Nanobody design against a FAS1-like dehydratase domain

The target is a FAS1-like dehydratase domain-containing protein from Bacillaceae, possibly a single domain of it. Its site combines a helical surface of hydrophobic and charged residues with neighbouring strands.

Target sequence: MTQLLEGRRSEVVDITVTEQMVRDYLEVIGADMEQLHIPVTMPFIFWHKLETPWLHNAGTLVHGEQAFMTHVPLSIGSTYQCHVEVKRARTKGSMQFLEHVLEVKDGDQLMCESISTIIVIGGGSK

Starting nanobody (VHH): QVQLVESGGGLVQAGGSLRLSCAASGFNIFFLIMHWYRQAPGKEREWVAAILVMRNITHYADSVKGRFTISRDNAKNTVYLQMNSLKPEDTAVYYCNVRRSGYDGEDKRYWGQGTQVTVSA

The predicted pose of the binder on its target:
Amino acid sequence: MTQLLEGRRSEVVDITVTEQMVRDYLEVIGADMEQLHIPVTMPFIFWHKLETPWLHNAGTLVHGEQAFMTHVPLSIGSTYQCHVEVKRARTKGSMQFLEHVLEVKDGDQLMCESISTIIVIGGGSK
Amino acid sequence: QVQLVESGGGLVQAGGSLRLSCAASGFNIFFLIMHWYRQAPGKEREWVAAILVMRNITHYADSVKGRFTISRDNAKNTVYLQMNSLKPEDTAVYYCNVRRSGYDGEDKRYWGQGTQVTVSA
């Protein structure tokens, strides 16, 4: 079963960037932790705090293309308003290609974006 | 209800191989960083490897680089640790671990119960 998912979006969640989040991320990418900094790639890990019901029981999830846009750097200790939206959805055979944009905001200021293609395999069939 | 269950441990001769599994339930690992730790008797728990599941980015402790491989199977919501060229000093209880938001909104570490790996000379 193919379902048009363009325009699906999560609720907005306040996410505080803690030192521990930064340490965990720097560790997995093998970066130097002597002075903590927020890599421009880090915001995509905010996904785990966002509810995305269209991905629940959707089948096997595979990561495709990834891009990051930084407009204003994030600060450790700061809290941001985050959500994710499906900007583009395409179906090809048994796969759905879902381009998600995760936005990180401080009030009305867009700080950065994580743009992720998530490929759903087999979830809509049975 | 977050749960992690390790399996695949056992007794193996030095130079041998084992594959550990960490099955997760109550959450989707896809968006998270998953870790393996180990603890030998009388020693502190030490970090072994981590994987940023969605992007398949991995990093390892120096003591296991080139011998151990962390991987995942998104369909099974499971992380693996392939351990090759095992040495007696790899003997430990192996734990998988994730840090994520708990019920109270605070980030917490969640541990499995562990699986024993014993490497004989």

Numbering runs sequentially along each chain and follows no antibody scheme. All structures and binding outcomes here are computed predictions, with no measurements behind them.

1. The first design carries I57S+R99Y. In the starting binder, CDR2 Ile57 rests on target Ile29, while CDR3 Arg99 touches target Gln20 and forms a salt bridge with Asp24. The pair is predicted to leave the binder binding less tightly. Ser57 only grazes target Val28, and Tyr99 keeps Gln20 while binder Arg109 takes over the bridge. Either substitution could be responsible.

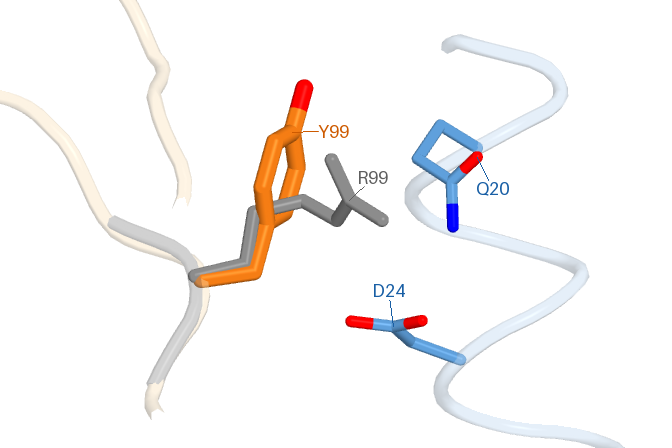
R99Y beside target Gln20 and Asp24, with the old side chain gray, the new one orange and target residues blue. In every panel, a dashed line is a polar contact in that particular model; a bond that most other predictions lack is treated as absent in the text.

2. L52G+T58D alters CDR2, where Leu52 lies against target Tyr25, Val28 and Phe44, and Thr58 brushes Val28. Predicted affinity after the pair: greatly reduced. The complex cannot be modelled reliably, so the new contacts are unknown. Stripping leucine from a hydrophobic patch is a plausible cause, though the added charge may contribute.

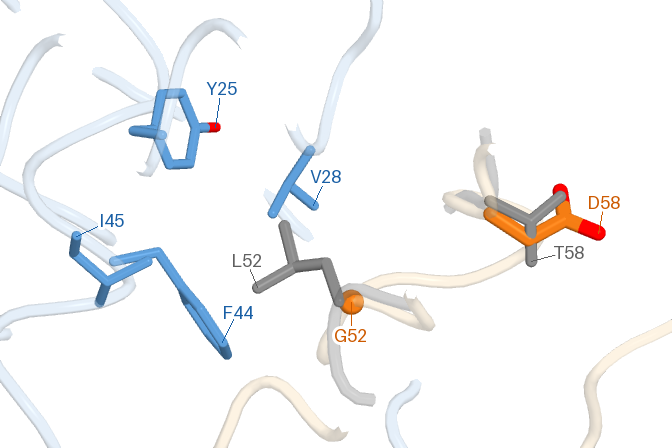
L52G+T58D with target Tyr25, Val28, Phe44 and Ile45.

3. F31Y+R55L replaces CDR1 Phe31, which touches target Trp47 and His48, and CDR2 Arg55, which lies on target Phe44. With both, the modelled binder grips the target worse. Tyr31 trades His48 for target Leu55, and the new leucine reaches target Phe44, His63 and Gln66. Binder Met54 gains target Trp47, but packing against target Gln20, Asp24 and Glu27 is lost elsewhere, which may outweigh the gains.

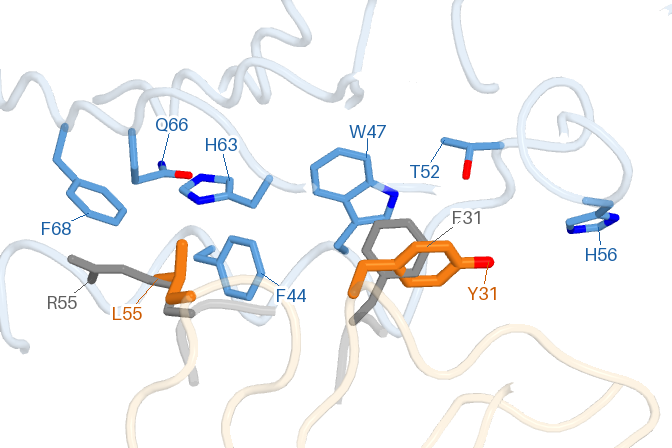
F31Y+R55L among target Phe44, Trp47, His63 and Gln66.

4. R99G removes the binder side chain that meets target Gln20 and pairs with Asp24. With it, computed affinity falls sharply. Gly99 makes no lasting contact, and binder Ser101 and Asp107 both let go of target Lys49. Glycine probably loosens CDR3, spreading the cost beyond its own position.

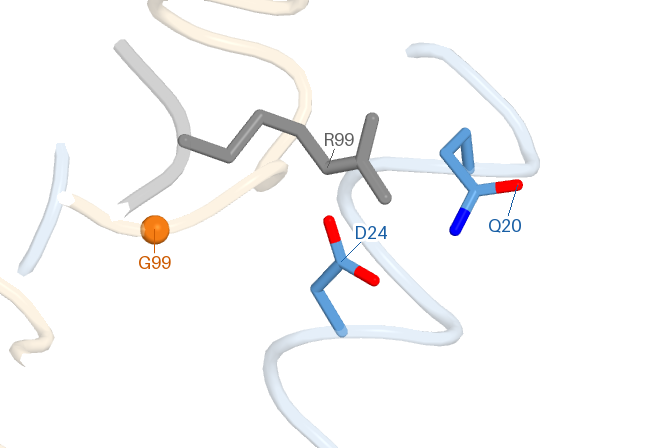
R99G beside target Gln20 and Asp24.

5. S101Y replaces a CDR3 serine that hydrogen-bonds to target Lys49. The design is expected to bind about as tightly as the running best. Tyr101 touches target Met21, Asp24 and His48, hydrogen-bonding to the last two, and the backbone of binder Gly102 picks up Lys49. However, binder Phe31 loses His48 and Asp107 loses its salt bridge, so gains and losses appear to cancel.

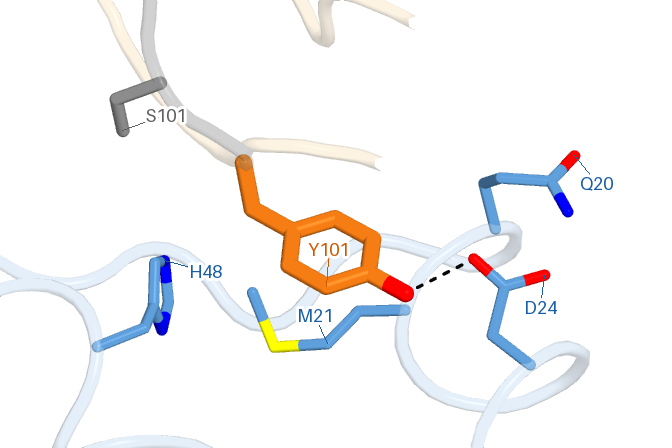
S101Y with target Gln20, Met21, Asp24 and His48, the old binder laid onto the new pose.

6. D107E lengthens the CDR3 acid that pairs with target Lys49. With it, the modelled binder grips the target about the same. Glu107 only skims target Met21 and Lys49, while binder Phe31 gains target Leu61. The salt bridge seems dispensable, at least while the position stays acidic.

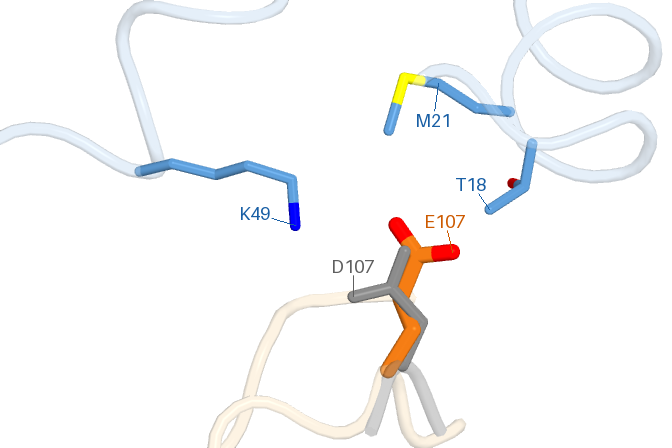
D107E near target Thr18, Met21 and Lys49.

7. R55Y+H59R changes two CDR2 residues: Arg55, on target Phe44, and His59, on target Val28 and Gly30. Predicted affinity falls steeply. Tyr55 covers target Phe44, His63 and Gln66, and Arg59 keeps the histidine's partners. Elsewhere, binder Ile33, Trp47 and Ser101 lose target Asp24, Glu27 and Lys49 respectively, suggesting that the new side chains shift how the binder sits.

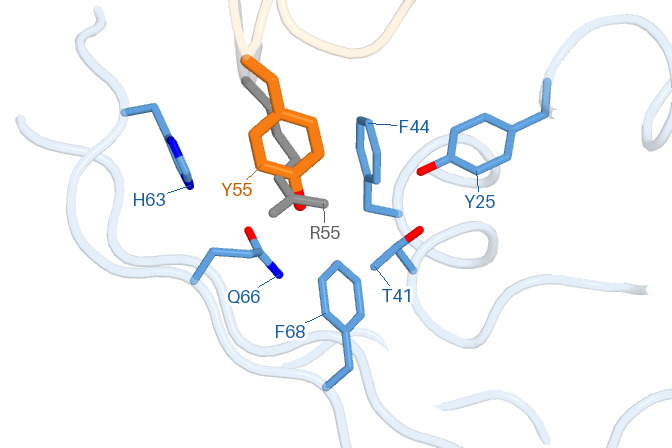
R55Y among target Phe44, His63, Gln66 and Phe68.

8. R55L+H59S replaces the same binder residues, over target Phe44 and over Val28 and Gly30, with smaller ones. The pair is predicted to leave binding less tight. Binder Leu55 meets target Phe44, His63 and Gln66, Ser59 hydrogen-bonds to the target backbone at Glu27 and Val28, and binder Phe31 exchanges target His48 for Leu61. Losing Arg55 is the common thread with designs 3 and 7, although none isolates it.

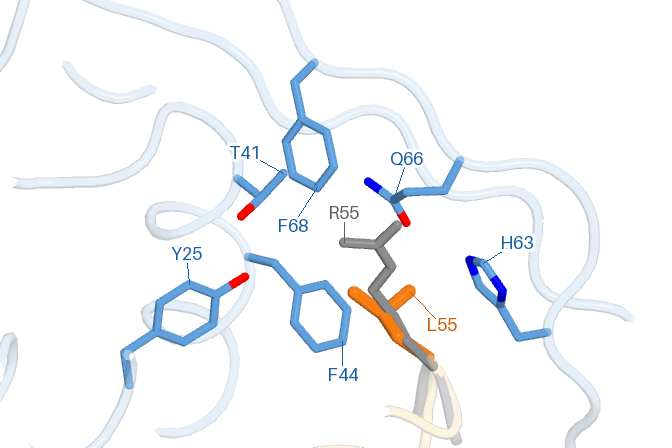
R55L among target Phe44, His63, Gln66 and Phe68.

9. F31W enlarges the CDR1 ring that rests on target Trp47 and His48. Computed affinity after the substitution: essentially unchanged. Trp31 keeps both partners and extends to target Leu55 and Leu61. There seems to be room for a larger ring, but little reward for it.

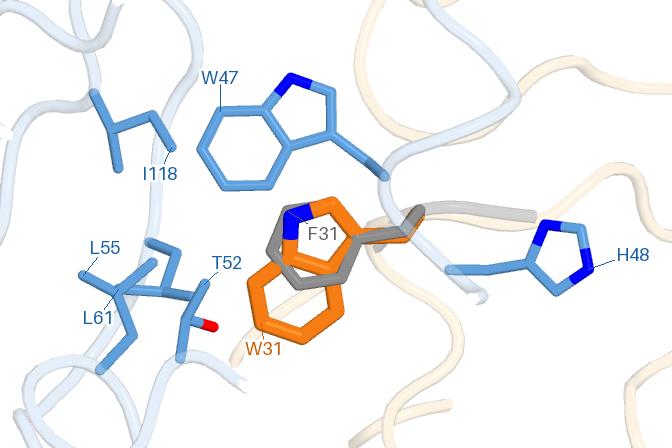
F31W with target Trp47, His48, Leu55 and Leu61.

10. L52A shortens the binder leucine lying against target Tyr25, Val28 and Phe44. With it, the modelled binder grips the target far worse. Ala52 reaches only Val28, and a new contact between binder Met54 and target Trp47 does not compensate. In line with design 2, this patch appears to need a substantial hydrophobic side chain.

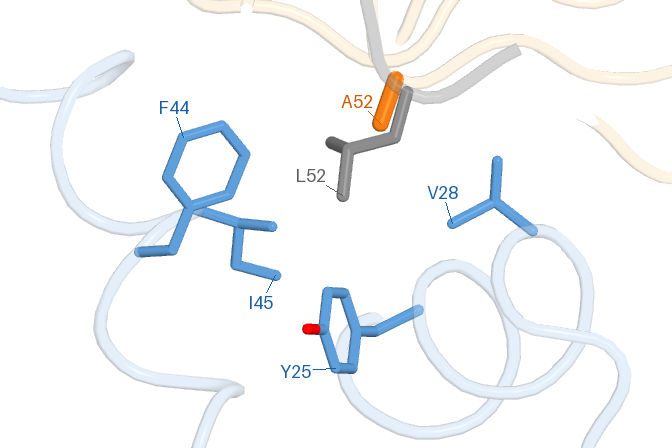
L52A with target Tyr25, Val28, Phe44 and Ile45.

11. L32N puts a polar amide in place of the CDR1 leucine that touches target His48. Predicted affinity rises, and this design replaces the start as the running best. Asn32 hardly meets His48, but binder Phe31 gains target Leu61, Met54 gains target Trp47, and Arg109 bridges to target Asp24. The benefit is probably indirect, with asparagine letting neighbouring residues settle onto the target.

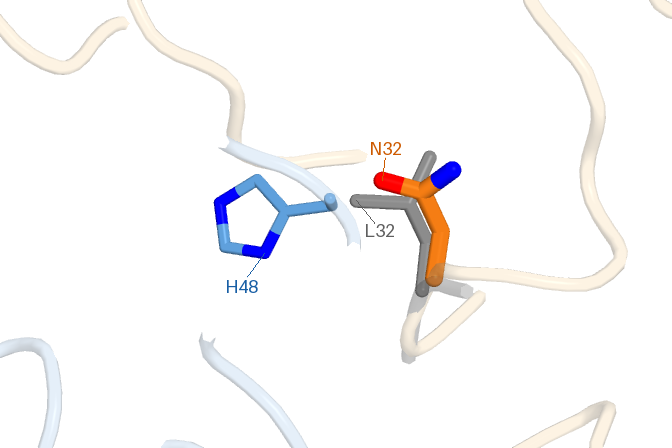
L32N beside target His48.

12. D107I, made on top of L32N, swaps the acid paired with target Lys49 for a branched hydrophobic residue. It is expected to leave the binder binding much less tightly. Ile107 finds no stable partner, binder Arg109 loses target Asp24, and Arg99 leaves target Gln20 while gaining a bridge to Glu27. Since glutamate is tolerated without the Lys49 bridge, the acid may matter mainly for organising CDR3.

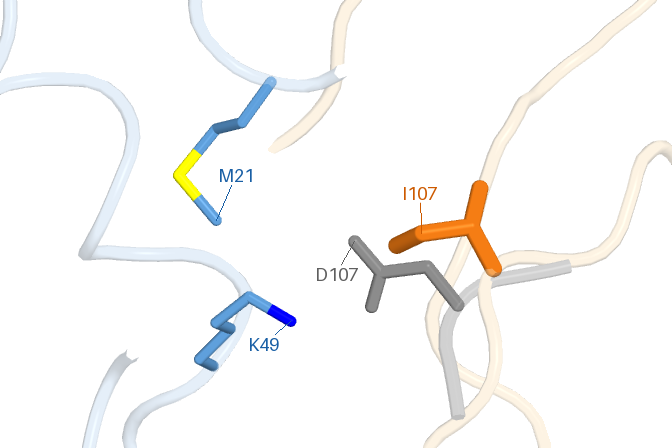
D107I near target Met21 and Lys49.

13. I57N+R99Y replaces binder Ile57, on target Ile29, and Arg99, which touches target Gln20 and bridges to Asp24. Predicted affinity after the pair: improved, so both join L32N in the running best. Asn57 only grazes target Val28, whereas Tyr99 hydrogen-bonds to target Thr18 and lies on Gln20 and Met21. Binder Ile33 gains target Tyr25 and His35 gains target Asp24, though Ser101 releases target Lys49. The contrast with design 1 could reflect asparagine rather than serine at position 57, or the L32N background, in which Arg109 already pairs with Asp24.

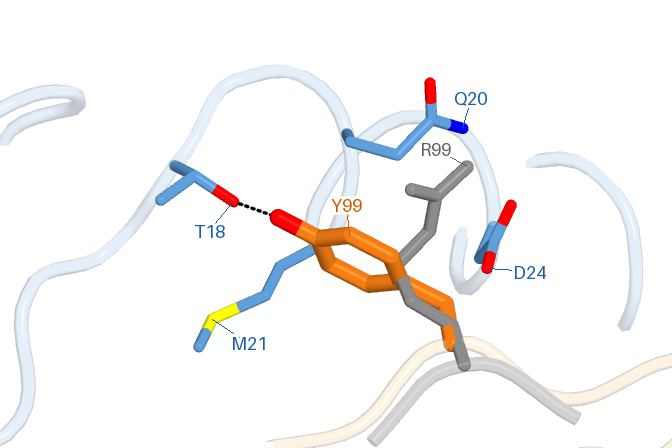
R99Y with target Thr18, Gln20, Met21 and Asp24.

14. F30M replaces the CDR1 ring that spans target strand residues Leu61, Val62, His63 and Ile118. With it, the modelled binder grips the target worse. Met30 retains only Leu61, binder Phe31 loses target Leu55, and framework Asn74 loses its hydrogen bond to the Leu61 backbone. A flat, rigid ring likely covers these strands better than a flexible chain.

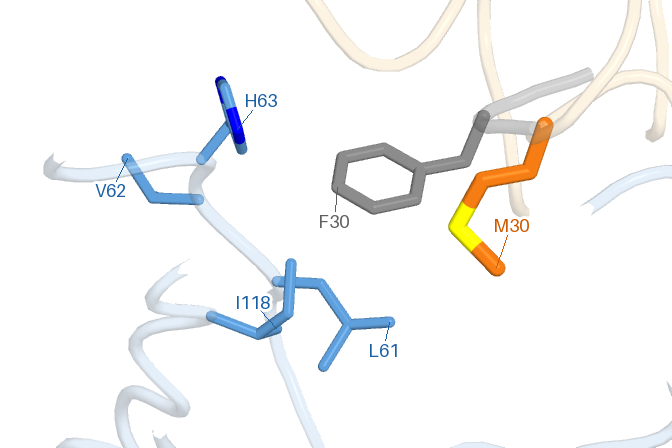
F30M against target Leu61, Val62, His63 and Ile118.

15. H59S, now alone, shrinks the binder histidine over target Val28 and Gly30. Computed affinity stays about where it was, and the running best keeps His59. Ser59 holds Val28 and hydrogen-bonds to the backbone of target Glu27, perhaps offsetting the lost Gly30 contact. This points toward R55L as the liability in design 8, though the backgrounds differ.

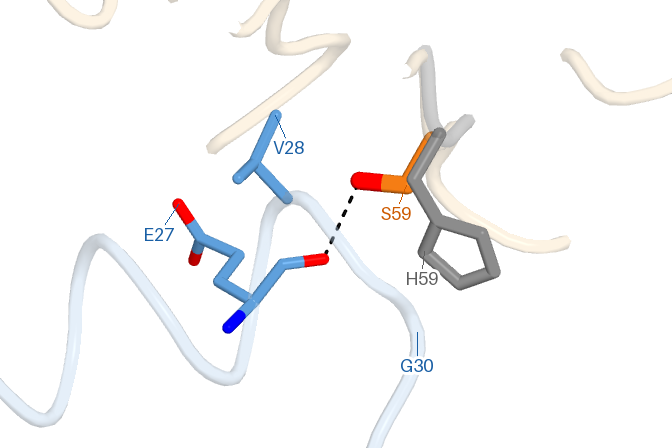
H59S with target Glu27, Val28 and Gly30.

16. M54L+R109N changes CDR2 Met54, which touches target Phe44, Trp47 and His63, and CDR3 Arg109, which meets target Gln20 and bridges to Asp24. The pair is predicted to leave binding far less tight. Leu54 loses Trp47, and Asn109 offers only a hydrogen bond to Gln20. Shorter reach could hurt at either position, and the two effects cannot be separated.

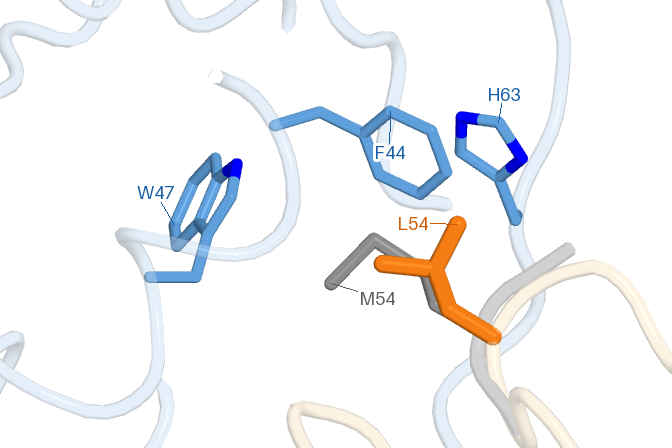
M54L with target Phe44, Trp47 and His63.

17. Y99W enlarges the binder tyrosine that hydrogen-bonds to target Thr18 and rests on Gln20 and Met21. Modelled affinity after the substitution: greatly reduced. Trp99 keeps only Gln20, and binder His35 loses target Asp24, although Ser101 regains target Lys49. The indole lacks tyrosine's hydroxyl and probably fits this space less well.

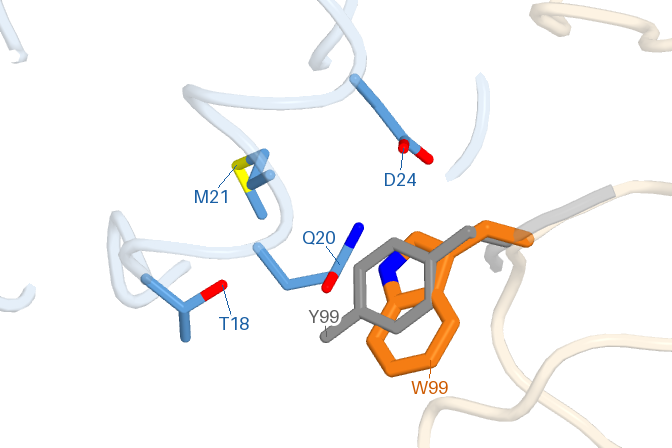
Y99W with target Thr18, Gln20, Met21 and Asp24.

The best design overall is design 13, carrying L32N+I57N+R99Y. It is predicted to bind far better than the start, and its interface is modelled with confidence.

Final sequence: QVQLVESGGGLVQAGGSLRLSCAASGFNIFFNIMHWYRQAPGKEREWVAAILVMRNNTHYADSVKGRFTISRDNAKNTVYLQMNSLKPEDTAVYYCNVYRSGYDGEDKRYWGQGTQVTVSA

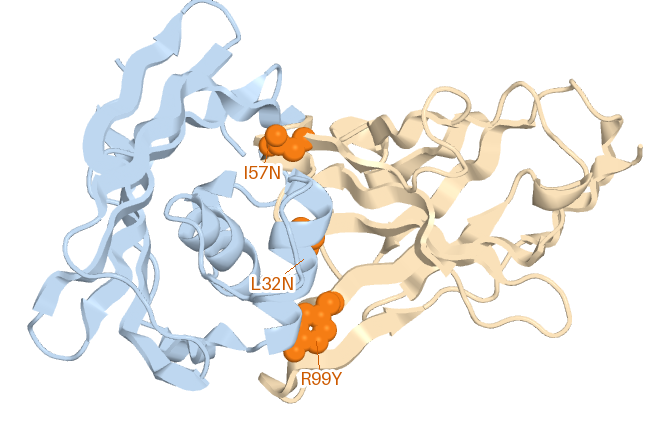
The final complex, with the target pale blue, the binder pale orange and the side chains changed by L32N+I57N+R99Y as orange spheres.

The predictions favor a binder that covers the target's hydrophobic surface with CDR1 and CDR2. That means an aromatic ring at position 30 on the strands around target Leu61, phenylalanine or tryptophan at 31 beside target Trp47 and His48, and leucine-like bulk at 52 against target Val28 and Phe44. Binder Met54 and Arg55, near target Phe44 and His63, are worth keeping, though the evidence comes only from paired substitutions. At binder position 32, asparagine is preferred to leucine despite touching less.

On the polar side of the site, the predictions favor an acid at binder position 107, Arg109 opposite target Asp24 (also tested only in a pair), and Tyr99 reaching target Thr18 when accompanied by Asn32 and Asn57. Binder positions 59 and 101 allow some variation. The predictions argue against a tiny residue at 52, methionine at 30, glycine or tryptophan at 99, and isoleucine at 107. They also give little reward for extra local contacts that come at the expense of the rest of the interface.